# Interface chemistry of an antibody Fv modelled against bacterial 4a-hydroxytetrahydrobiopterin dehydratase

This site on bacterial 4a-hydroxytetrahydrobiopterin dehydratase asks a binder to handle several kinds of chemistry at once. A helix places small alanines beside charges of both signs, while the neighbouring chain ends and strand offer backbone groups, lysines and nonpolar side chains.

Target sequence: MWKEEDNRLKRTFKFNDFQEAFAFMTRVAFLAESHNHHPNWSNVYNTVIIELTTHDTGNLITEKDRKLAAAIDAI

Starting Fv: VH: EVQLQQSGPELVKPGASVKMSCKASGYDFDIYAMHWVKQKPGQGLEWIGFILSLTDTAKYNEKFKGKATLTSDKSSSTAYMELSSLTSKDSAVYYCARSSGTGQYLEYWGQGTTLTVSS VL: DVLMTQTPLSLPVSLGDQASISCRSSQSVLDDDGDNALEWYLQKPGQSPKLLIYKASDRFSGVPDRFSGSGSGTDFTLKISRVEAEDLGVYYCFQSLQRPYTFGGGTKLEIK

This is the structural model for those sequences.
């Protein structure tokens, strides 16, 4: 589930290994580019942390963030 | 105010197909998944699948693949479920339910559509 | 698939009693942020289900505080501190962690 914290949507994803985590990140990258909206994210081995906010609004959660989150959840 | 209005009851013969609707209002239809749930008379609840209109993505419970087809129409804020090759086992109340914005739990439910399959 | 087992199947009570319903999942429903993807629904006679509790313990908007949820991982409890007539119906637990999402078998709360 996505948490609304510090004016951003945050979610952690864990996978069996790095290959699965990287494949997931690749799918997210294609979604982000098609939405023209990109996450702040990190990956360590099997763990991906995604943060969504809209920087040009002063770091507020907007419809762009909610749309990308919904698309990620539907992978 | 979020509202989900489902189509009326259906009485159909075995072997036919039926397409029922769920009209949504009071929120951005694109960004909330619409789930479908089956309830046979006097029995529990069974998750069928969801449709996300934003990406035209449908995901199904394996039990309902080949039986249920989920679609949506963004312009009318309406989700649809088609059930094919109907048998008496498909007689049930079918609910649409909208996901939460932060997870996949079902926050708001339609009133249900009763399907009766009889010969 | 995550199997959800509810007990009891039927729970007869007197008005004003405390009621307690158990839900056990075959796998942990903790997400990768440590939140439980576990919900409780009430279906009153002749009505659609309504959300009561999400994240195992959070009350949905408009739900009275006599309803409380607890538990983590695989073992969950819904408590009703003082049963009212409007609380009668069938209670379902639901896991929303992984597809296919699954309901418990239900617990019918009824008057003795």
């Amino acid at each position: 589930m996505w948490k609304e914290e510090d004016n951003r949507l945050k979610r952690t994803f864990k996978f069996n290994d790095f290959q699965e985590a990287f494949a997931f990140m690749t799918r997210v990258a294609f979604l982000a580019e098609s939405h023209n909206h990109h996450p702040n994210w990190s990956n360590v081995y099997n763990t991906v942390i995604i943060e969504l906010t809209t920087h040009d609004t002063g770091n507020l959660i907007t419809e762009k963030d909610r749309k990308l989150a919904a698309a990620i959840d539907a992978i | 105010e979020v509202q989900l209005q489902q189509s009326g009851p259906e009485l159909v013969k075995p072997g036919a197909s039926v397409k029922m609707s769920c009209k949504a209002s009071g929120y951005d239809f694109d960004i909330y998944a619409m789930h479908w749930v089956k309830q046979k008379p006097g029995q529990g609840l069974e998750w069928i699948g969801f449709i996300l209109s934003l990406t035209d993505t449908a995901k199904y419970n394996e039990k309902f693949k080949g039986k249920a087809t989920l679609t949506s129409d963004k312009s009318s804020s309406t989700a649809y479920m088609e059930l094919s090759s109907l048998t008496s086992k498909d007689s049930a109340v079918y609910y649409c339910a909208r996901s939460s914005g932060t997870g996949q739990y079902l926050e708001y439910w339609g009133q249900g559509t009763t399907l009766t399959v009889s010969s | 698939d995550v199997l959800m087992t509810q007990t009891p199947l039927s729970l007869p009570v007197s008005l004003g009693d405390q009621a307690s319903i158990s839900c056990r999942s075959s796998q942990s429903v903790l997400d990768d942020d440590g939140d439980n993807a576990l919900e409780w629904y009430l279906q009153k006679p002749g009505q659609s289900p309504k959300l009561l509790i999400y994240k195992a313990s959070d009350r949905f908007s408009g739900v009275p505080d006599r309803f409380s949820g607890s538990g983590s991982g695989t073992d969950f409890t819904l408590k009703i501190s003082r049963v009212e007539a409007e609380d009668l119906g069938v209670y379902y637990c639901f896991q929303s962690l992984q597809r296919p999402y699954t309901f418990g078998g239900g617990t019918k709360l009824e008057i003795k």

All structures and outcomes here are model predictions, and experiments could show different effects on binding. Antibody residues are marked HC (heavy chain) or LC (light chain) and numbered sequentially along each chain. Each variant is made from, and compared with, the working design, meaning the best one so far.

## The heavy-chain loops

HC K59W and HC T102W come first. HC K59 in CDR-H2 grazes target A74 and I75, while HC T102 in CDR-H3 lies against target W2 and shares a backbone hydrogen bond with it. Predicted affinity falls sharply relative to the starting design. No reliable pose emerges, so crowding by either tryptophan is only a possible explanation.

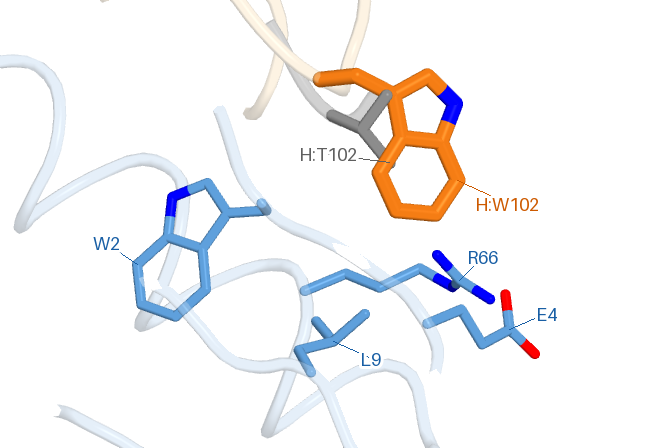
HC T102W near target W2, E4, L9 and R66, with the old side chain gray, the new one orange and target residues blue. Here and below, any dashes link polar atoms that lie close in one sampled model; some don't hold up in repeat predictions, and the text doesn't count them.

HC I31E replaces a CDR-H1 isoleucine that rests against target K67. The predicted direction of binding is upward, and the edit is carried forward. The glutamate contacts target E63 and K67 and forms a salt bridge with R66. HC D28 also exchanges a close approach to the like-charged target E63 for a salt bridge with K67, although HC T55 loses target A71. Better charge pairing probably explains the gain.

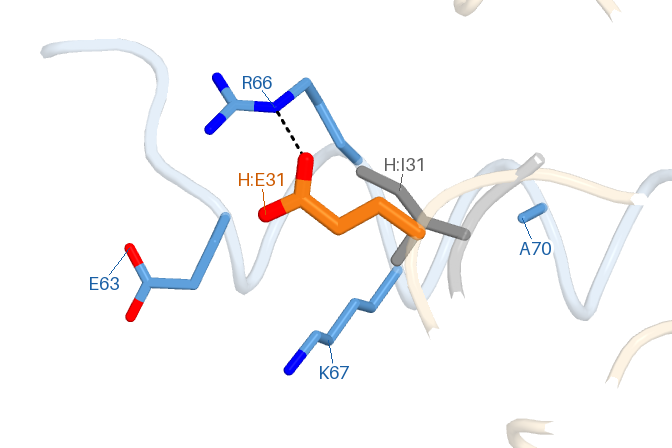
HC I31E with target E63, R66, K67 and A70.

HC Y32T is paired with HC T102A. The tyrosine has no steady target contact, and the threonine engages target W2. The pair appears detrimental to predicted binding. HC A102 keeps the backbone hydrogen bond but loses the packing, and HC T57 leaves target A74 as HC D30 gains K67. The lost packing may matter, but so may a structural role of the tyrosine.

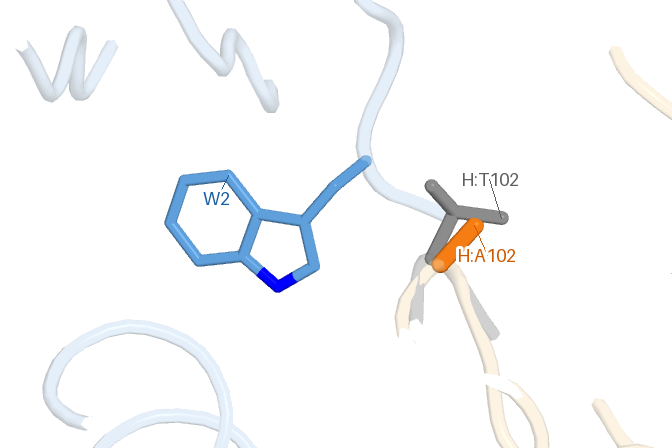
HC T102A beside target W2.

## The light chain and the target's termini

LC D31N and LC K55R alter two neighbours of target M1: the aspartate hydrogen-bonds to its backbone, and the lysine lies against it. Modelled affinity is greatly decreased relative to the working design. The complex has no dependable geometry. Although both edits look conservative, one removes a charge and the other enlarges a charged group, and either could disturb this region.

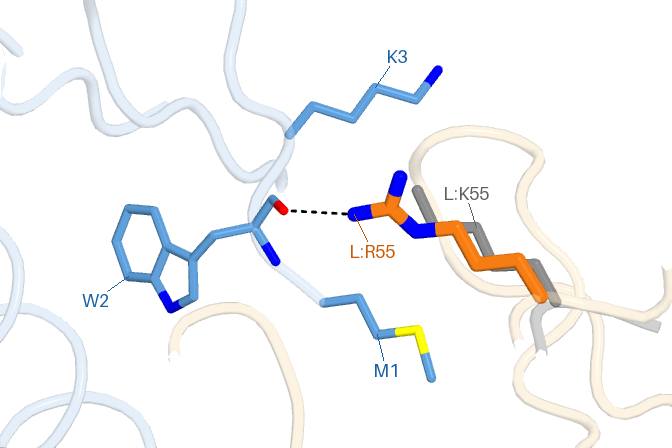
LC K55R with target M1, W2 and K3.

LC R99E reverses a CDR-L3 charge that hydrogen-bonds to the backbone of target D73 and I75. Predicted binding moves steeply downward, and the model cannot place the Fv with confidence. Glutamate cannot donate hydrogen bonds to carbonyl oxygens as arginine does, and it would probably be repelled by this electron-rich helix end.

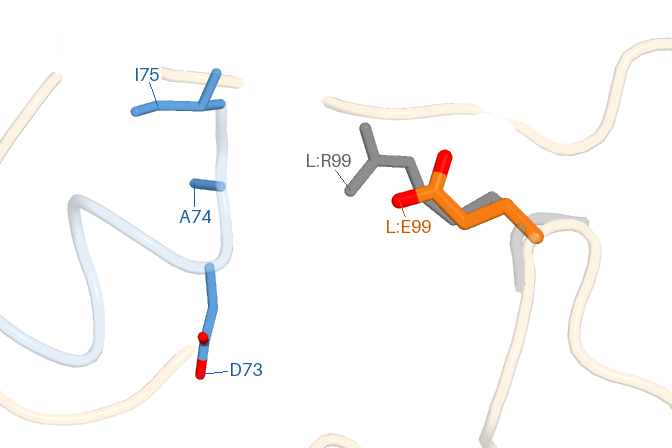
LC R99E near target D73, A74 and I75.

LC A37Y enlarges a CDR-L1 residue that only brushes target M1. The edit appears strongly detrimental to modelled binding. With no trustworthy pose to inspect, the simplest inference is that a phenol ring has no room here.

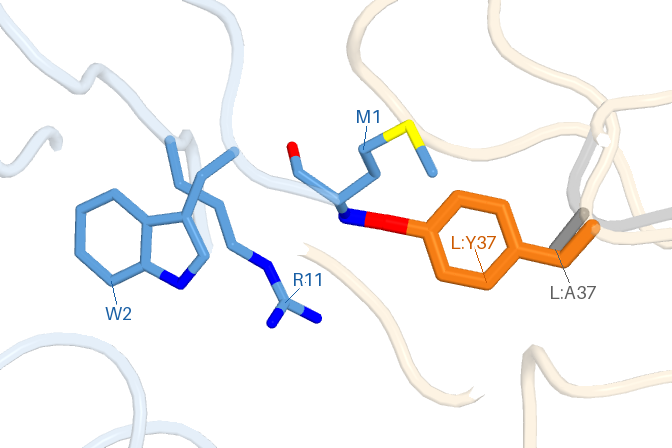
LC A37Y with target M1, W2 and R11.

## Along the target helix

HC A33I accompanies HC L54I. The alanine makes no steady target contact, and the leucine sits against target H35 and K67. Predicted affinity increases relative to the working design, and both edits are kept. HC I33 lightly touches target A70, D73 and A74, HC I54 retains the leucine's partners, and HC L52 gains target A71. A closer nonpolar fit along the helix is plausible, though neither edit can be credited separately.

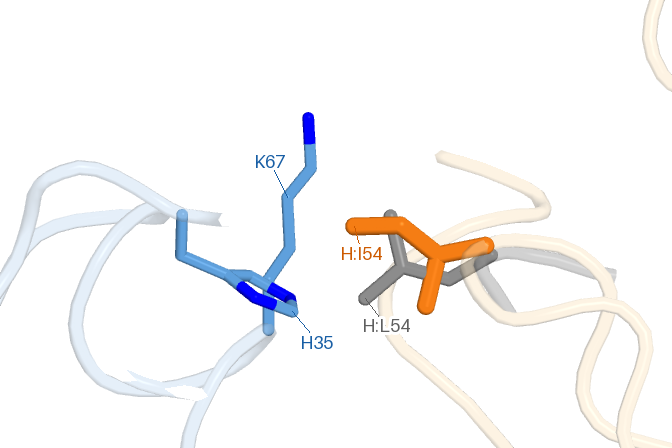
HC L54I with target H35 and K67.

HC D28V and HC T57F replace, respectively, the salt-bridge partner of target K67 and a residue now in slight contact with target A74. The computed trend in binding is downward. The phenylalanine reaches target L31 and A74, but the valine only skims E63 and K67. HC E31 ends up close to the like charge of target E63, and HC K59 loses a hydrogen bond to the target I75 backbone. These polar costs seem to outweigh the added packing.

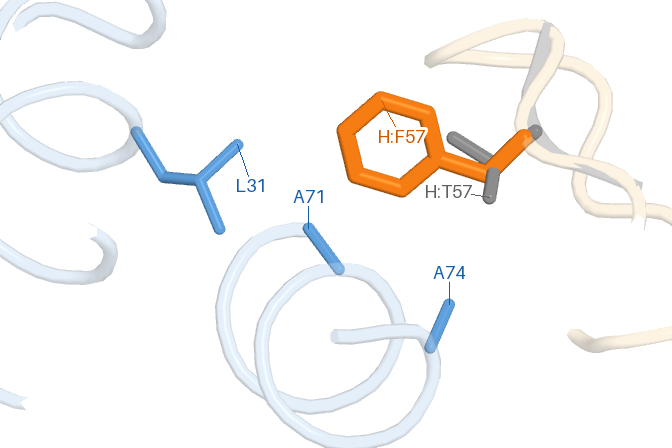
HC T57F with target L31, A71 and A74.

HC Y32W and HC I33Y enlarge adjacent residues, the first marginally touching target R66 and the second A70, D73 and A74. Together they appear highly detrimental to predicted binding. The pose becomes uncertain, perhaps because one or both rings overfill the space between loop and helix.

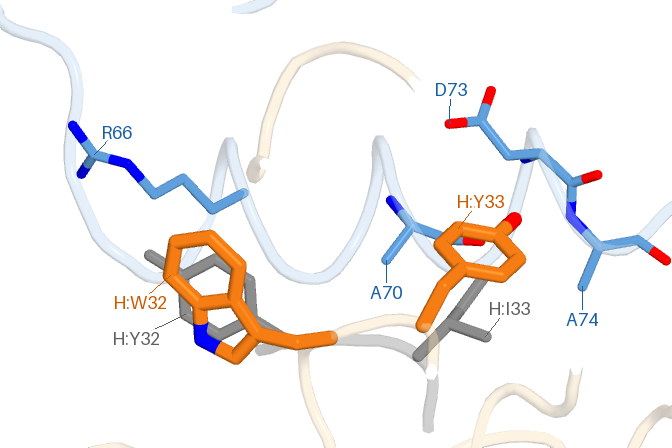
HC Y32W and HC I33Y near target R66, A70, D73 and A74.

## The N-terminal region and the helix face

HC G101W is combined with LC D33S. The glycine makes slight contact with target W2, whereas the aspartate contacts target K3 and T12, hydrogen-bonding to K3 through its own backbone and to both the backbone and side chain of T12. Predicted affinity drops far below that of the working design. No credible pose is found. Either bulk at the glycine or a weakened hydrogen-bond network could be responsible.

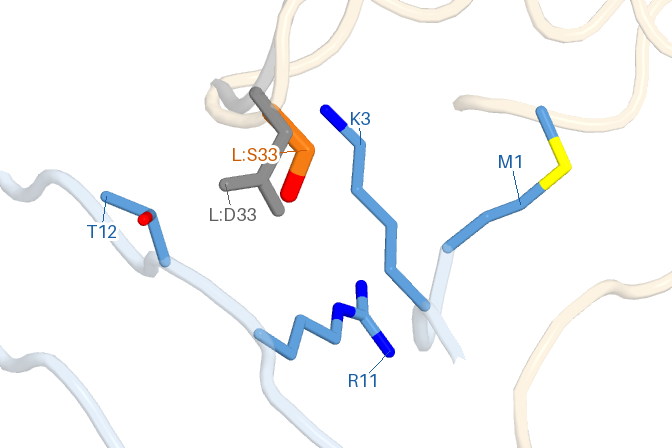
LC D33S near target M1, K3, R11 and T12, with the variant laid onto the earlier design's pose.

HC L52Q and HC I54S make CDR-H2 more polar. The leucine covers target A70, A71 and A74, and the isoleucine meets H35 and K67. Modelled binding shifts downward. The glutamine still lies over all three alanines, but the serine keeps only a faint contact with target H35. Although HC I33 settles closer to target A70 and D73, an amide over methyl groups and a shortened side chain probably suit this surface less well.

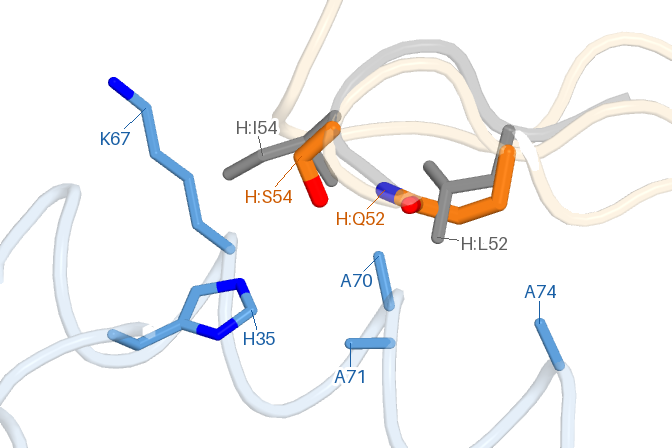
HC L52Q and HC I54S with target H35, K67, A70, A71 and A74.

HC Y105Q replaces a CDR-H3 ring that rests on target M1. The edit appears inconsequential for predicted binding, and the working design is unchanged. The glutamine hardly reaches the methionine, suggesting that the ring's contact adds little net benefit.

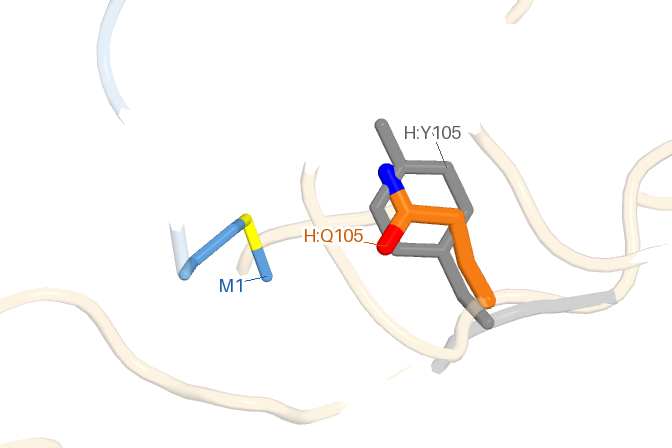
HC Y105Q beside target M1.

HC E31Y replaces the glutamate that contacts target E63, R66 and K67 and bridges to R66. Computed affinity is much lower than the working design's. The tyrosine still meets target E63 and K67, but both the R66 bridge and the bridge from HC D28 to K67 disappear. Since glutamate also outperforms isoleucine here, charge appears more valuable than nonpolar surface.

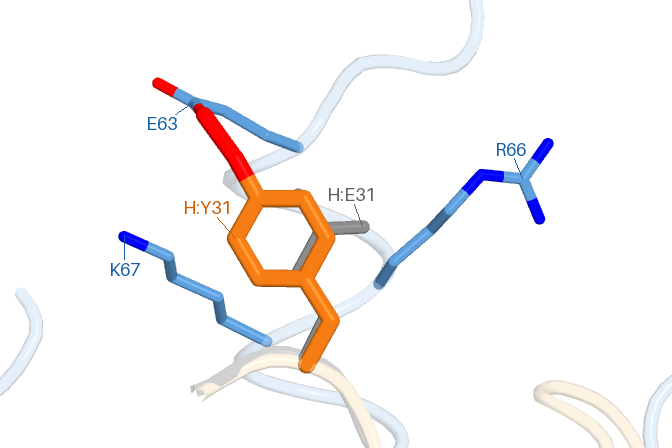
HC E31Y with target E63, R66 and K67.

## CDR-H3 and its surroundings

HC Y105Q is now paired with HC E107A. The tyrosine lies against target M1, and the glutamate has no steady target contact. Predicted binding moves upward, and both edits enter the working design. HC Q105 only grazes target M1 and HC A107 makes no lasting contact, while HC I33 firms up against target D73. Because HC Y105Q alone is neutral, the gain points to HC E107A, by itself or in combination. The contacts at the edited positions do not explain it, so the effect may be indirect.

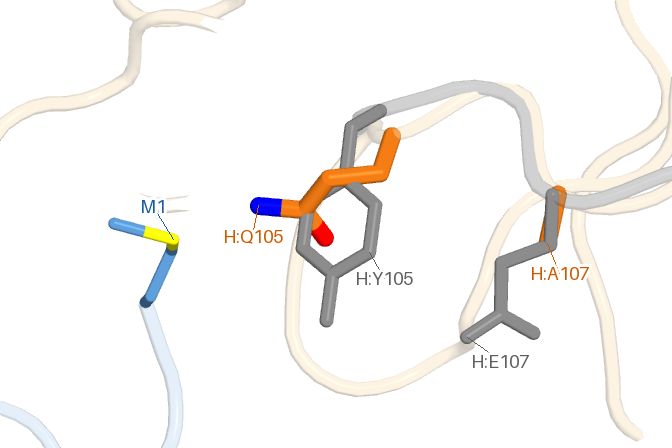
HC Y105Q and HC E107A, with target M1.

HC D30E and HC G101R lengthen two residues with marginal contacts, the aspartate to target K67 and the glycine to W2 and D73. The pair appears severely detrimental to predicted binding, and the docking is unreliable. Both variants that replace HC G101 behave this way, which suggests a need for glycine's small size or flexibility, although each carries a second edit.

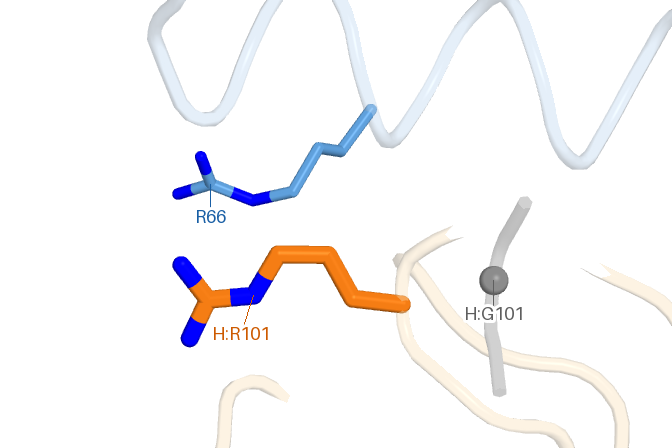
HC G101R near target R66, with the variant laid onto the earlier design's pose.

HC T102V comes with HC G103H. The threonine has its packing and backbone hydrogen bond with target W2, and the glycine brushes target M1. Modelled affinity decreases markedly relative to the working design. The valine contacts target W2, L9 and R66, and the histidine rests on M1, but the backbone hydrogen bond is gone and HC I33 loses its packing with target D73 and A74. The new contacts may come at the price of a displaced loop.

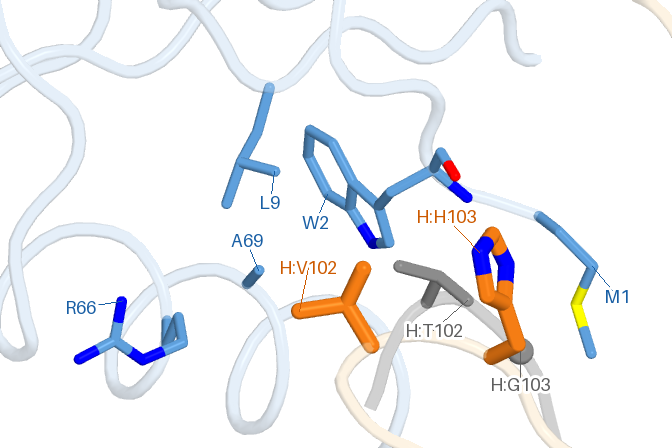
HC T102V and HC G103H with target M1, W2, L9, R66 and A69.

## Around target K67

HC I54R puts a positive charge in place of the isoleucine lying against target H35 and K67. The predicted direction is downward. The arginine keeps both contacts and adds a hydrogen bond to target H35, but brings its charge close to K67. Repulsion probably outweighs the new bond.

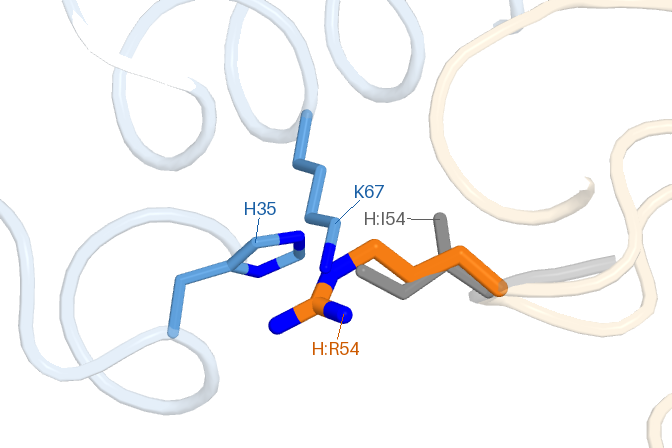
HC I54R with target H35 and K67.

HC D28N and HC D30K replace two aspartates, the first bridging to target K67 and the second just reaching it. The combination appears detrimental to computed binding. Both new residues make only slight contact with target K67, and the bridge is lost, although HC E31 packs more closely with target R66. A less acidic loop probably complements the lysine less well.

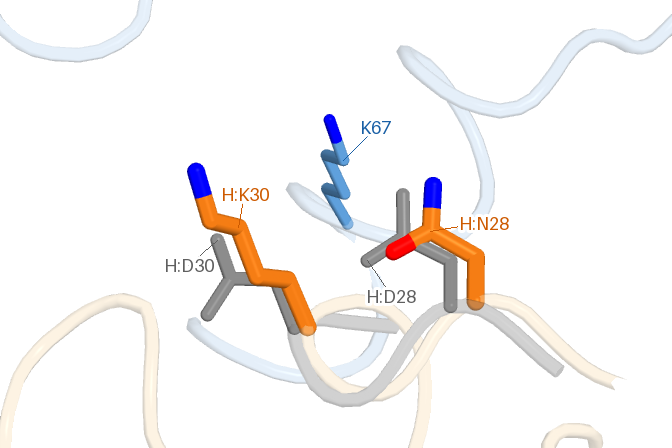
HC D28N and HC D30K beside target K67.

## What the target wants from a binder

The best design overall carries HC I31E, A33I, L54I, Y105Q and E107A with an unchanged light chain. It is predicted to bind far better than the start, and its interface is modelled with confidence.

Final Fv: VH: EVQLQQSGPELVKPGASVKMSCKASGYDFDEYIMHWVKQKPGQGLEWIGFILSITDTAKYNEKFKGKATLTSDKSSSTAYMELSSLTSKDSAVYYCARSSGTGQQLAYWGQGTTLTVSS VL: DVLMTQTPLSLPVSLGDQASISCRSSQSVLDDDGDNALEWYLQKPGQSPKLLIYKASDRFSGVPDRFSGSGSGTDFTLKISRVEAEDLGVYYCFQSLQRPYTFGGGTKLEIK

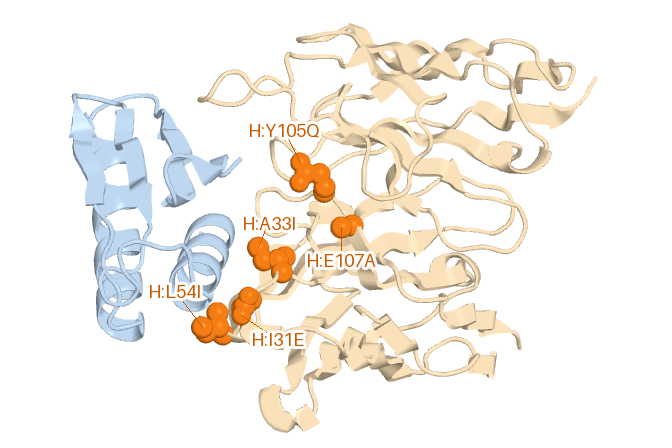
The whole final complex, with the target pale blue, the binder pale orange and side chains that differ from the start shown as orange spheres.

On the helix, the predictions favor acidic side chains at HC 31 and HC 28, paired with target R66 and K67. Beside them they favor nonpolar cover of moderate size: HC I33 and L52, supported by HC F50 and T57, over the surface from target A70 to A74, and HC I54 against target H35 and K67. At the helix end, they favor the hydrogen-bond donor LC R99 facing the target I75 backbone.

In the target's N-terminal region, the favored arrangement keeps the backbone hydrogen bond from HC T102 to target W2, and LC K55 against target M1. It also keeps LC D31, D32, D33 and D35, which engage target M1, K3, T12 and K14, although their individual contributions are not isolated. HC 105 needs no aromatic ring, and alanine is favored at HC 107 alongside HC Q105.

The predictions argue against positive charge near target K67, an acid at LC 99, and tyrosine at HC 31 or LC 37. Less certainly, because the evidence comes from paired edits, they disfavor polar replacements at HC 52 and 54, larger rings at HC 32 and 33, and bulk at HC 101 to 103. Added contacts do not appear to compensate for losing a salt bridge or a backbone hydrogen bond.